# Side-chain swaps in a minibinder against a HEAT repeat protein

The target is a HEAT repeat domain-containing protein from candidate division MSBL1, possibly just one domain of it.

Target sequence: MRVGANKDEVLAMLEESPSIKSLEVSREDLQLKFEIDAILKAGQYLKQICNQTRLQFTVEKREITEWLLNSIRSNEAKAFIRGWLGKKYDYQDFPVMEGIINSLGGWRETNPDFVREVIDILKNANRYQVRRLAFEAGYNIFDDEGYFKEAEQDPSQAIRKWVAGLE

The site is largely helical. It includes nonpolar Ile49, Leu55 and Phe57, aromatic Tyr91, Phe94 and Tyr128, and charged Glu60, Arg62, Glu63, Arg127 and Lys161. The binder has 66 residues, forming two helices joined by a loop.

Starting binder: MSFETMTEINENLIEIAKTLFDLQDILDENGVDDDSIWNEVKELKKEVEKAQRALSKEAIKKILKQ

The two are predicted to dock like this:
């Protein structure tokens, strides 16, 4: 396992991906493996609480999503990402979208066309906060000025200010 | 702290976070160009995230002791 994972980051997504149950950590990560096992057990309890109360561990969802997608780059992980594309995003979706977008740099070497596909869909999302992350990721991952040129014409003032250097 | 109290706190933190995200949309849709207002909203979002993270750590610790 690659992520400098901590026990606070794993909880809300664990039961939704069979690939996580098969995740193996290296022997040099023994302390990390112990912490992940503790986080998985805690995740089962927090999922029970979330199911009863509709609470979301928002920060943990972002970090768990990013960690999973940096650790597991399978066809199942691609299907997960694709299932999140094309939505009308609300604030409750943002942690997962942030986690997805934050993970894309790690996918570049082996899956550059997929990364570009994801970014090109998300740069047209309904919320400017998602679009800004997508434009930034596209530029940072591919060094592609086209993403900045497109962001300059975005209907969002916040995006246009960001690309002009004000953010 | 009980799980019931943690749940109540978490519900309020989520509502605050939602309000701050929606406030950013309002600022953007109305062309607000005041960097001070934007920065204060950004800092409030950071502080809410810190509180959410602290609550999550407490919840995880309590579950691991059970």
């Amino acid at each position: 396992m690659r992520v400098g994972a901590n026990k606070d980051e794993v909880l809300a997504m664990l039961e939704e991906s069979p690939s996580i149950k098969s995740l193996e950590v290296s022997r040099e990560d023994l302390q990390l493996k112990f912490e992940i096992d503790a986080i998985l057990k805690a995740g089962q309890y927090l999922k029970q609480i979330c199911n009863q109360t509709r609470l979301q561990f928002t920060v943990e969802k972002r970090e768990i999503t990013e960690w999973l997608l940096n650790s597991i780059r399978s066809n199942e992980a691609k299907a997960f990402i694709r299932g999140w594309l094309g939505k009308k995003y609300d604030y409750q979706d943002f942690p997962v979208m942030e986690g997805i977008i934050n993970s894309l740099g790690g996918w570049r070497e082996t899956n550059p066309d997929f990364v570009r596909e994801v970014i090109d869909i998300l740069k047209n999302a309904n919320r400017y906060q998602v679009r800004r992350l997508a434009f930034e990721a596209g530029y940072n991952i591919f060094d592609d000025e086209g993403y900045f040129k497109e962001a300059e014409q975005d209907p969002s003032q916040a995006i246009r200010k960001w690309v002009a250097g004000l953010e | 702290m009980s799980f019931e109290t943690m749940t109540e706190i978490n519900e309020n933190l989520i509502e605050i976070a939602k309000t701050l995200f929606d406030l950013q949309d309002i600022l953007d849709e109305n062309g607000v160009d005041d960097d001070s207002i934007w920065n204060e909203v950004k800092e409030l979002k950071k502080e809410v995230e810190k509180a959410q993270r602290a609550l999550s750590k407490e919840a995880i610790k309590k579950i691991l002791k059970q």

All structures and binding outcomes here are computed, not measured. Each mutant is built from and compared with the parent sequence, meaning the best design so far.

## E11P and L64I

Q: What do E11P and L64I do to the starting binder?

A: Predicted affinity falls. Neither original residue touches the target steadily, and the mutant has no reliable docked position. Proline lacks a backbone NH and may disrupt the first helix, though its effect is not isolated.

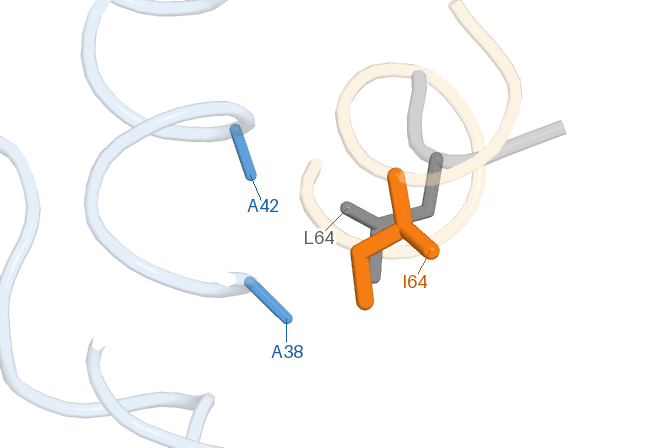
L64I overlaid on the parent's pose with target Ala38 and Ala42; old side chains are gray, new ones orange and target residues blue. These views use one predicted model apiece and draw its polar contacts as dashes; only those that persist from model to model count as bonds in the text.

## T7P and A59E

Q: How does the binder respond to T7P with A59E?

A: The pair is expected to hurt. Binder Thr7 rests against target Thr53, while Ala59 has no stable partner. The mutant's placement is uncertain, but a proline within the first helix is again a plausible cause.

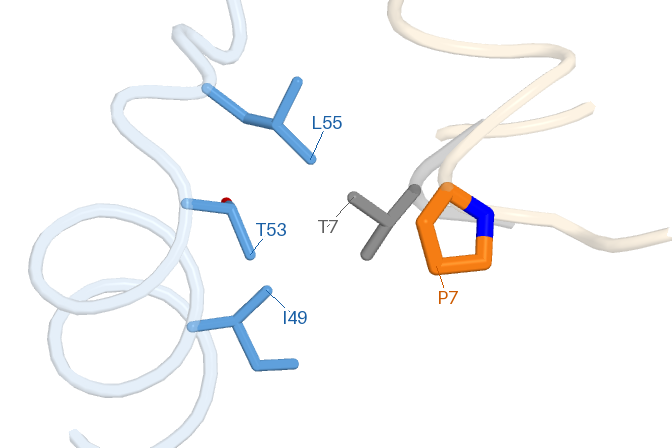
T7P overlaid on the parent's pose, with target Ile49, Thr53 and Leu55.

## V32K and D33E

Q: What happens with V32K and D33E in the loop?

A: They are predicted to be harmful. In the parent, Val32's backbone hydrogen-bonds to target Gln157, and Asp33 forms a salt bridge with target Lys161. An added lysine might repel Lys161, but the mutant docks too uncertainly to tell.

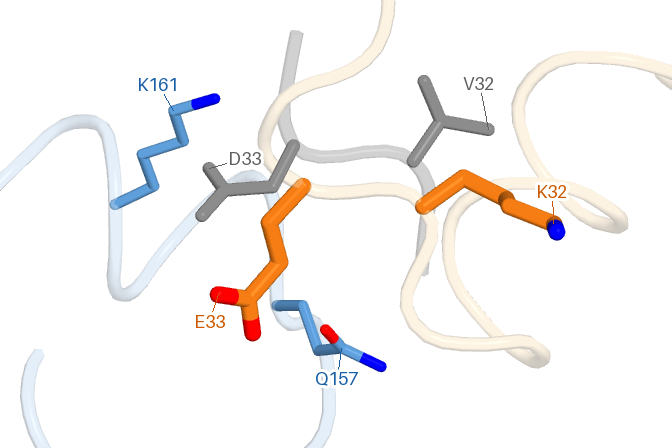
V32K and D33E with target Gln157 and Lys161.

## N10D and Q24E

Q: N10D and Q24E turn amides into acids; what follows?

A: Predicted affinity rises. Binder Asp10 stays against target Leu55 and adds a hydrogen bond to the Gln56 backbone. Binder Glu24 stays against target Tyr128 and adds one to Gln129. Carboxylates are strong acceptors, which may explain the gain. Elsewhere, binder Met6 and Ile60 gain packing while Gln52 loses it. Both swaps enter the parent sequence.

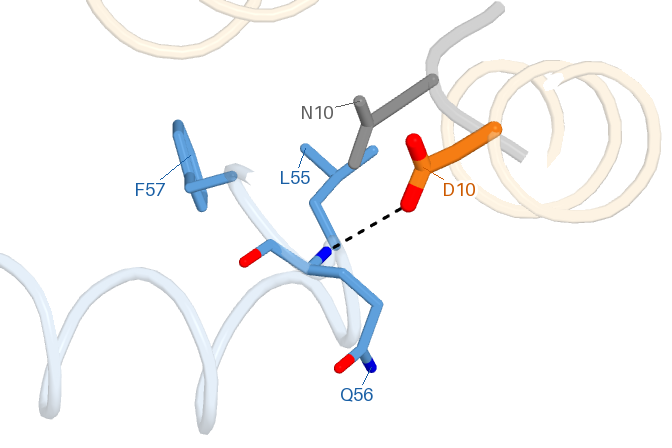
N10D with target Leu55, Gln56 and Phe57.

## D34N and I63F

Q: What is the effect of D34N with I63F?

A: These swaps are expected to help. Loop position 34 makes no lasting contact either way. In the second helix, Ile63 touches target Ile49, whereas Phe63 also reaches target Gln48 and Gln52. The ring's wider coverage is the likelier contributor, though untested alone. Both are carried forward.

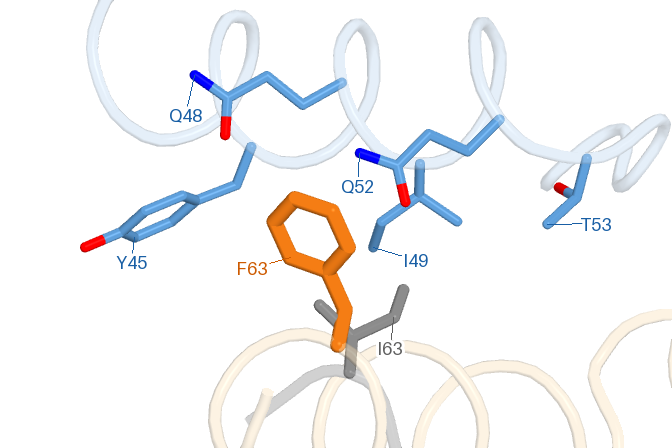
I63F with target Tyr45, Gln48, Ile49, Gln52 and Thr53.

## I14V and F63I

Q: How does the mutant with I14V and F63I compare?

A: Predicted affinity falls sharply. Binder Val14 keeps target Gln56 and Tyr91 but loses Gln92. Binder Ile63 gives up phenylalanine's patch around target Ile49 and touches Leu11 instead. Smaller side chains probably leave both areas underfilled. The parent keeps Ile14 and Phe63.

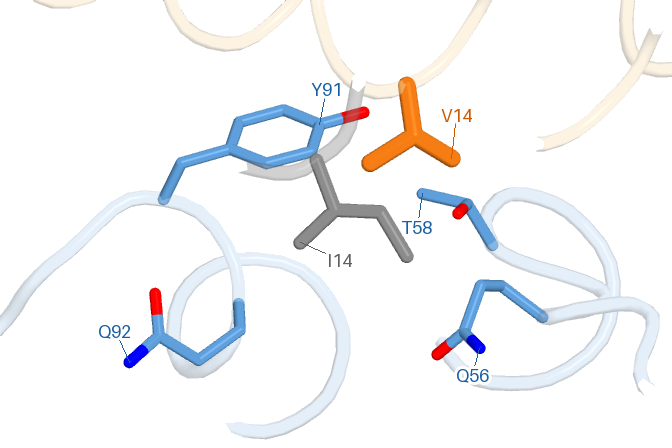
I14V with target Gln56, Thr58, Tyr91 and Gln92.

## K18V and D33W

Q: What comes of replacing charges through K18V and D33W?

A: The mutant is expected to hurt binding badly. Binder Val18, like lysine, touches target Tyr91. Binder Trp33 lies against target Gln157 and Lys161, with a backbone hydrogen bond to the latter, but the salt bridge is gone. Binder Phe21 also loses its backbone bond to target Gln129. The new packing apparently cannot compensate.

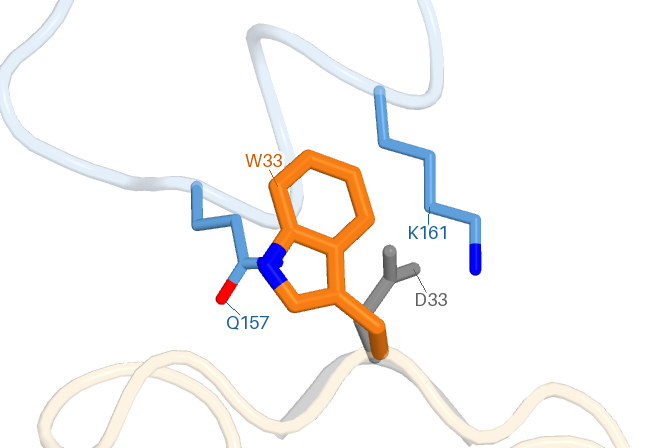
D33W with target Gln157 and Lys161, the old binder overlaid on the new pose.

## E49W and R53Y

Q: What do the aromatic swaps E49W and R53Y bring?

A: They are predicted to be very harmful. Both rings still touch target Val59, but binder Glu49's salt bridge to target Arg62 and binder Arg53's to target Glu63 disappear. Arg53's unfavorable proximity to Arg62 goes too, yet this patch seems to prefer charged partners.

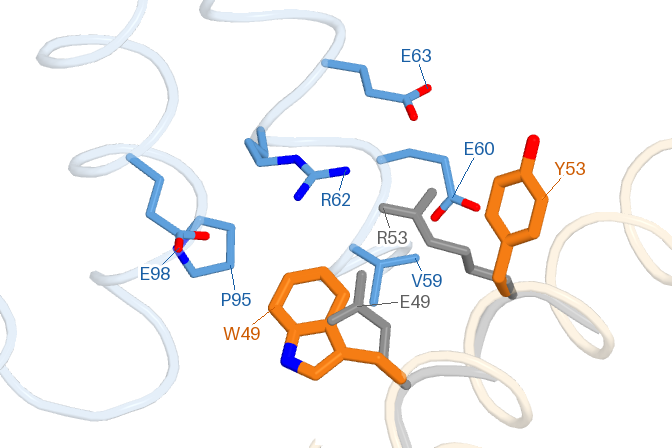
E49W and R53Y with target Val59, Glu60, Arg62 and Glu63.

## F21R and S56T

Q: Where do F21R and S56T take the design?

A: Predicted affinity drops steeply. Binder Phe21 nestles among target Tyr91, Phe94 and Gln129. Arginine keeps Phe94 and pairs with target Glu98, but loses the rest, including the backbone bond to Gln129. Binder Asp22's salt bridge also breaks. Since Thr56 preserves serine's contacts with target Phe57 and Glu60, the missing ring is the stronger suspect.

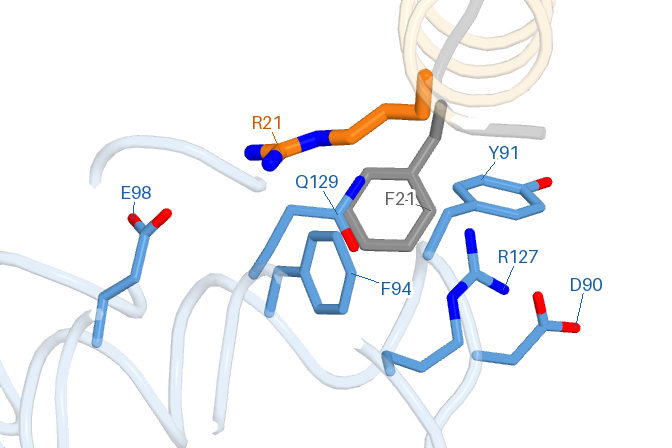
F21R with target Asp90, Tyr91, Phe94, Glu98, Arg127 and Gln129.

## F3Y and I60F

Q: What difference do F3Y and I60F make?

A: They are predicted to be harmless, with no clear benefit. Either ring at binder position 3 touches target Thr53. Binder Phe60 retains target Ile49 but loses Leu46 and Phe57. A new salt bridge from binder Lys18 to target Asp90 may offset that. The parent sequence stays.

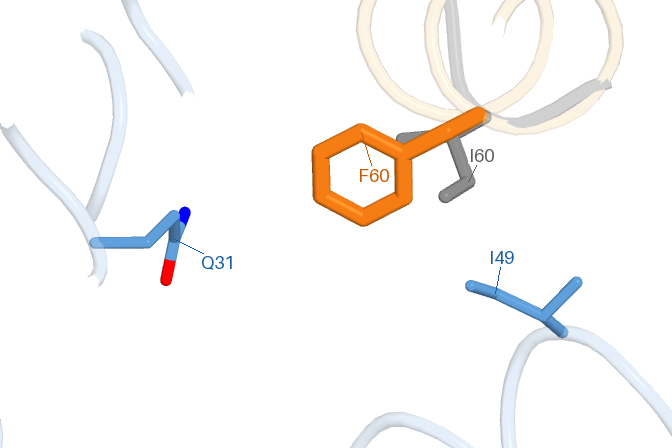
I60F with target Gln31 and Ile49, the old binder overlaid on the new pose.

## K18Y and A59F

Q: How do K18Y and A59F affect the interface?

A: Predicted affinity falls a long way. Binder Tyr18 adds a hydrogen bond to target Gln92, and Phe59 presses on target Ile49, Thr53, Leu55 and Phe57, an area alanine only grazes. However, the binder shifts, and its Ile14 and Ala17 leave target Tyr91. The added bulk may win local contacts at the expense of overall fit.

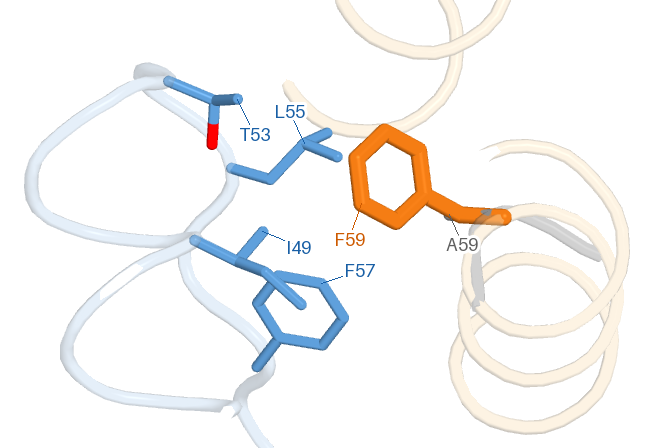
A59F with target Ile49, Thr53, Leu55 and Phe57, the old binder overlaid on the new pose.

## D25T and R53K

Q: What results from D25T with R53K?

A: This pair is expected to hurt. Binder Asp25 pairs with target Arg127 and hydrogen-bonds to Gln129; threonine offers only a hydrogen bond to Arg127. Binder Lys53 loses the bridge to target Glu63 while remaining near positive Arg62. Keeping the charge evidently does not guarantee arginine's interactions.

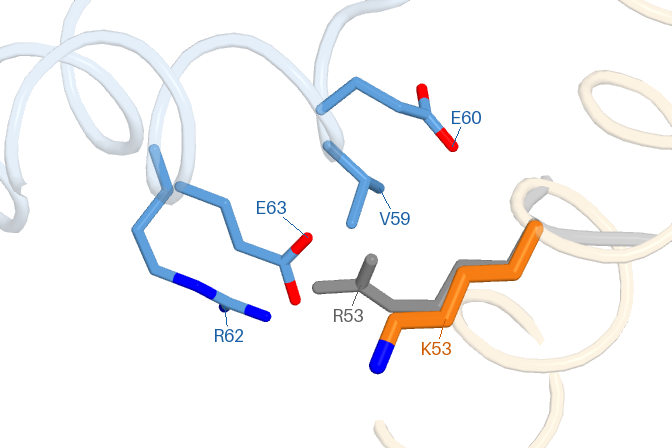
R53K with target Val59, Glu60, Arg62 and Glu63.

## D10L and I14S

Q: How does the first helix take D10L and I14S?

A: The swaps are predicted to be strongly harmful. Binder Leu10 still touches target Leu55, but its side chain cannot hydrogen-bond to the Gln56 backbone. Binder Ser14 scarcely reaches target Gln56 and Tyr91. As with valine, shrinking Ile14 probably sacrifices useful packing.

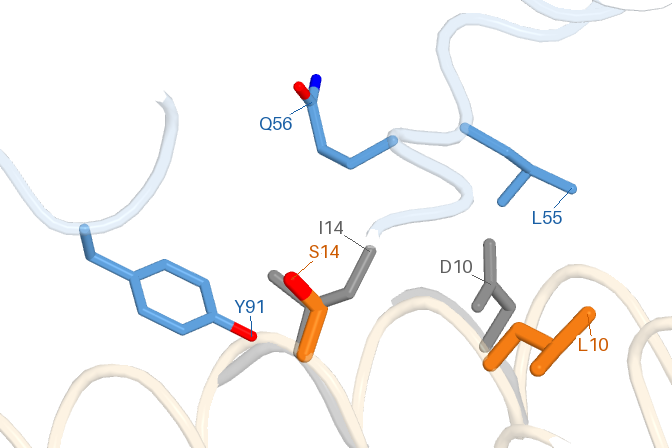
D10L and I14S with target Leu55, Gln56 and Tyr91, the old binder overlaid on the new pose.

## A17G and T19I

Q: What changes with A17G and T19I?

A: Predicted affinity rises. Binder Gly17 only brushes target Tyr91, which alanine packs against, and position 19 has no steady contact before or after. Binder Phe21 newly touches target Asp90. Removing the methyl might let the helix settle differently, but the contacts do not really explain the gain. Both swaps join the parent sequence.

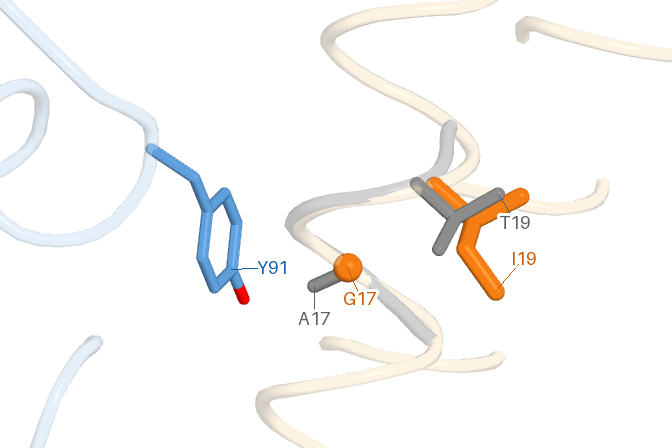
A17G and T19I with target Tyr91.

## D22S and Q66K

Q: How does the design fare with D22S and Q66K?

A: The mutant is expected to hurt binding. Binder Asp22 bridges to target Arg127 despite lying near negative Asp90; serine engages neither. Binder Phe21's backbone bond is lost too. Terminal position 66 only grazes target Gln52 either way, so suspicion falls on the lost salt bridge.

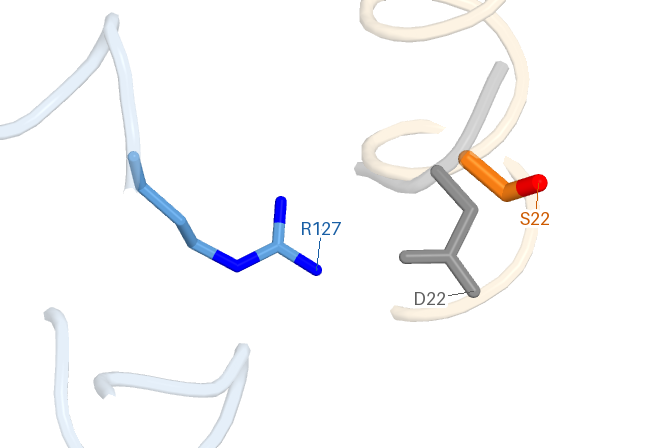
D22S with target Arg127.

## D22E and L64I

Q: What do the conservative swaps D22E and L64I do?

A: Predicted affinity falls. Binder Glu22 keeps the charge but loses target Arg127, and Phe21's backbone bond again disappears. Binder Leu64 now packs against target Tyr45, a contact isoleucine fails to keep. Side-chain length and branching may both matter.

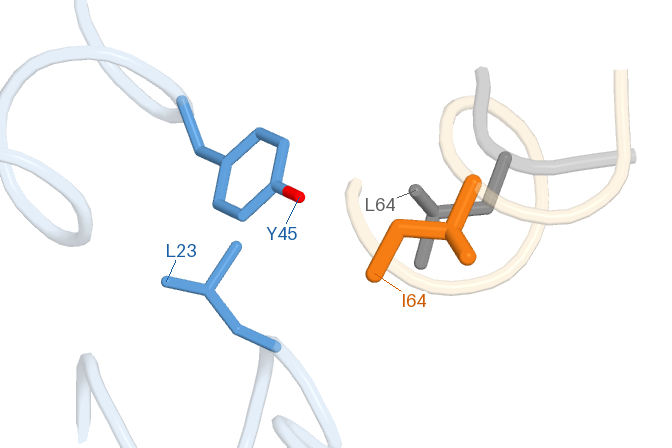
L64I with target Leu23 and Tyr45.

## E24Q and S56R

Q: What is the outcome of E24Q with S56R?

A: They are expected to hurt considerably. Binder Gln24 keeps target Tyr128 but loses the hydrogen bond to Gln129, consistent with the earlier gain involving glutamate. Binder Arg56 forms a salt bridge with target Glu60, yet binder Ile60 leaves target Ile49. Arginine may crowd a space that suits serine.

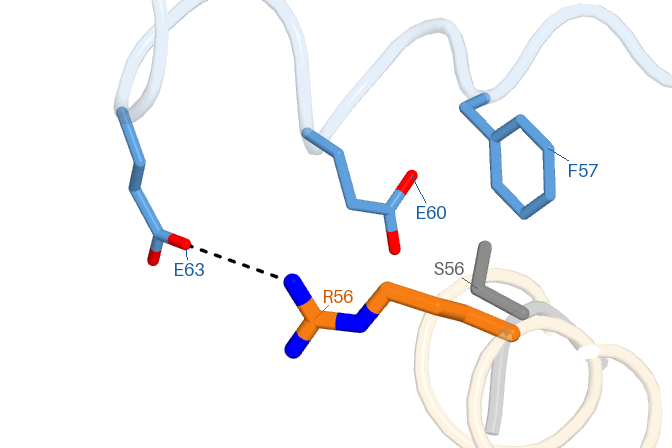
S56R with target Phe57, Glu60 and Glu63.

## K18E and F63W

Q: What happens when K18E accompanies F63W?

A: The combination is predicted to be harmful. Binder Glu18 keeps target Tyr91 but loses Gln92. Binder Trp63 trades target Gln48 for Tyr45, and binder Met6, Phe21 and Ile60 lose some packing. The charge reversal or the larger ring could be responsible.

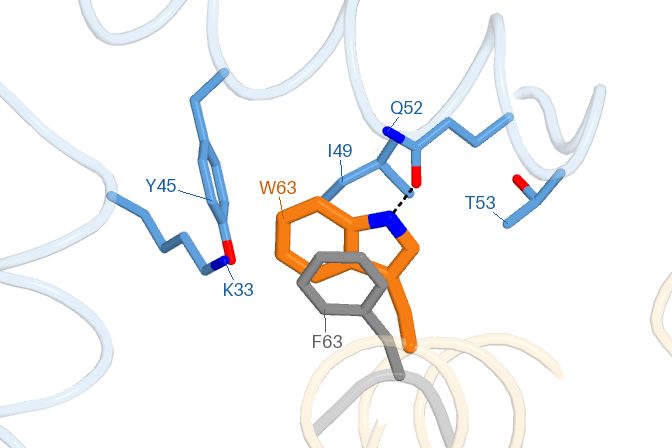
F63W with target Lys33, Tyr45, Ile49, Gln52 and Thr53, the old binder overlaid on the new pose.

## The resulting design

The best design carries N10D, A17G, T19I, Q24E, D34N and I63F. Its predicted affinity is far above the starting binder's, and its interface is modelled with confidence.

Final binder: MSFETMTEIDENLIEIGKILFDLEDILDENGVDNDSIWNEVKELKKEVEKAQRALSKEAIKKFLKQ

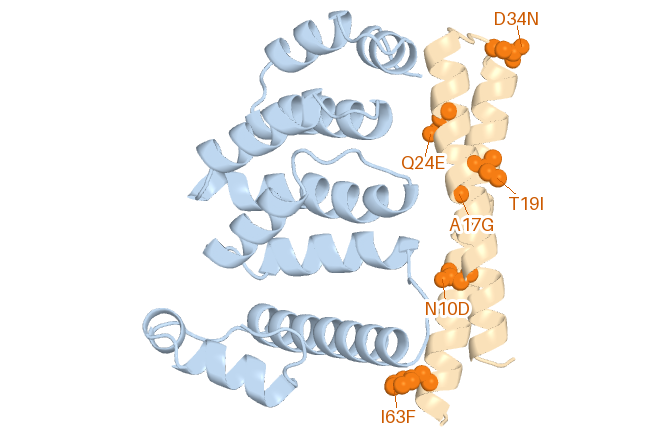
The final complex, with the target pale blue, the binder pale orange and side chains that differ from the start as orange spheres.

## What this target wants

Because swaps come in pairs, individual preferences remain inferences. The predictions favor well-fitted nonpolar side chains: binder Ile14 and Phe21 around target Tyr91, and binder Phe63 by target Ile49, with Leu64 against Tyr45. Binder position 60 tolerates isoleucine or phenylalanine. Lysine fares best at binder position 18, and small residues at 17, 56 and 59.

They also favor precisely placed charges. Binder Asp10 and Glu24 accept hydrogen bonds from target Gln56 and Gln129. Binder Asp22 and Asp25 pair with target Arg127, and Asp33 with Lys161. Binder Glu49 and Arg53 complement target Arg62 and Glu63. Binder Asp28, Asp35 and Trp38 also engage the target but are never varied.

The predictions argue against prolines in the first helix, shrinking Ile14, replacing salt bridges with aromatic rings, and adding bulk that displaces neighboring contacts. Even a swap that preserves charge can lose its partner.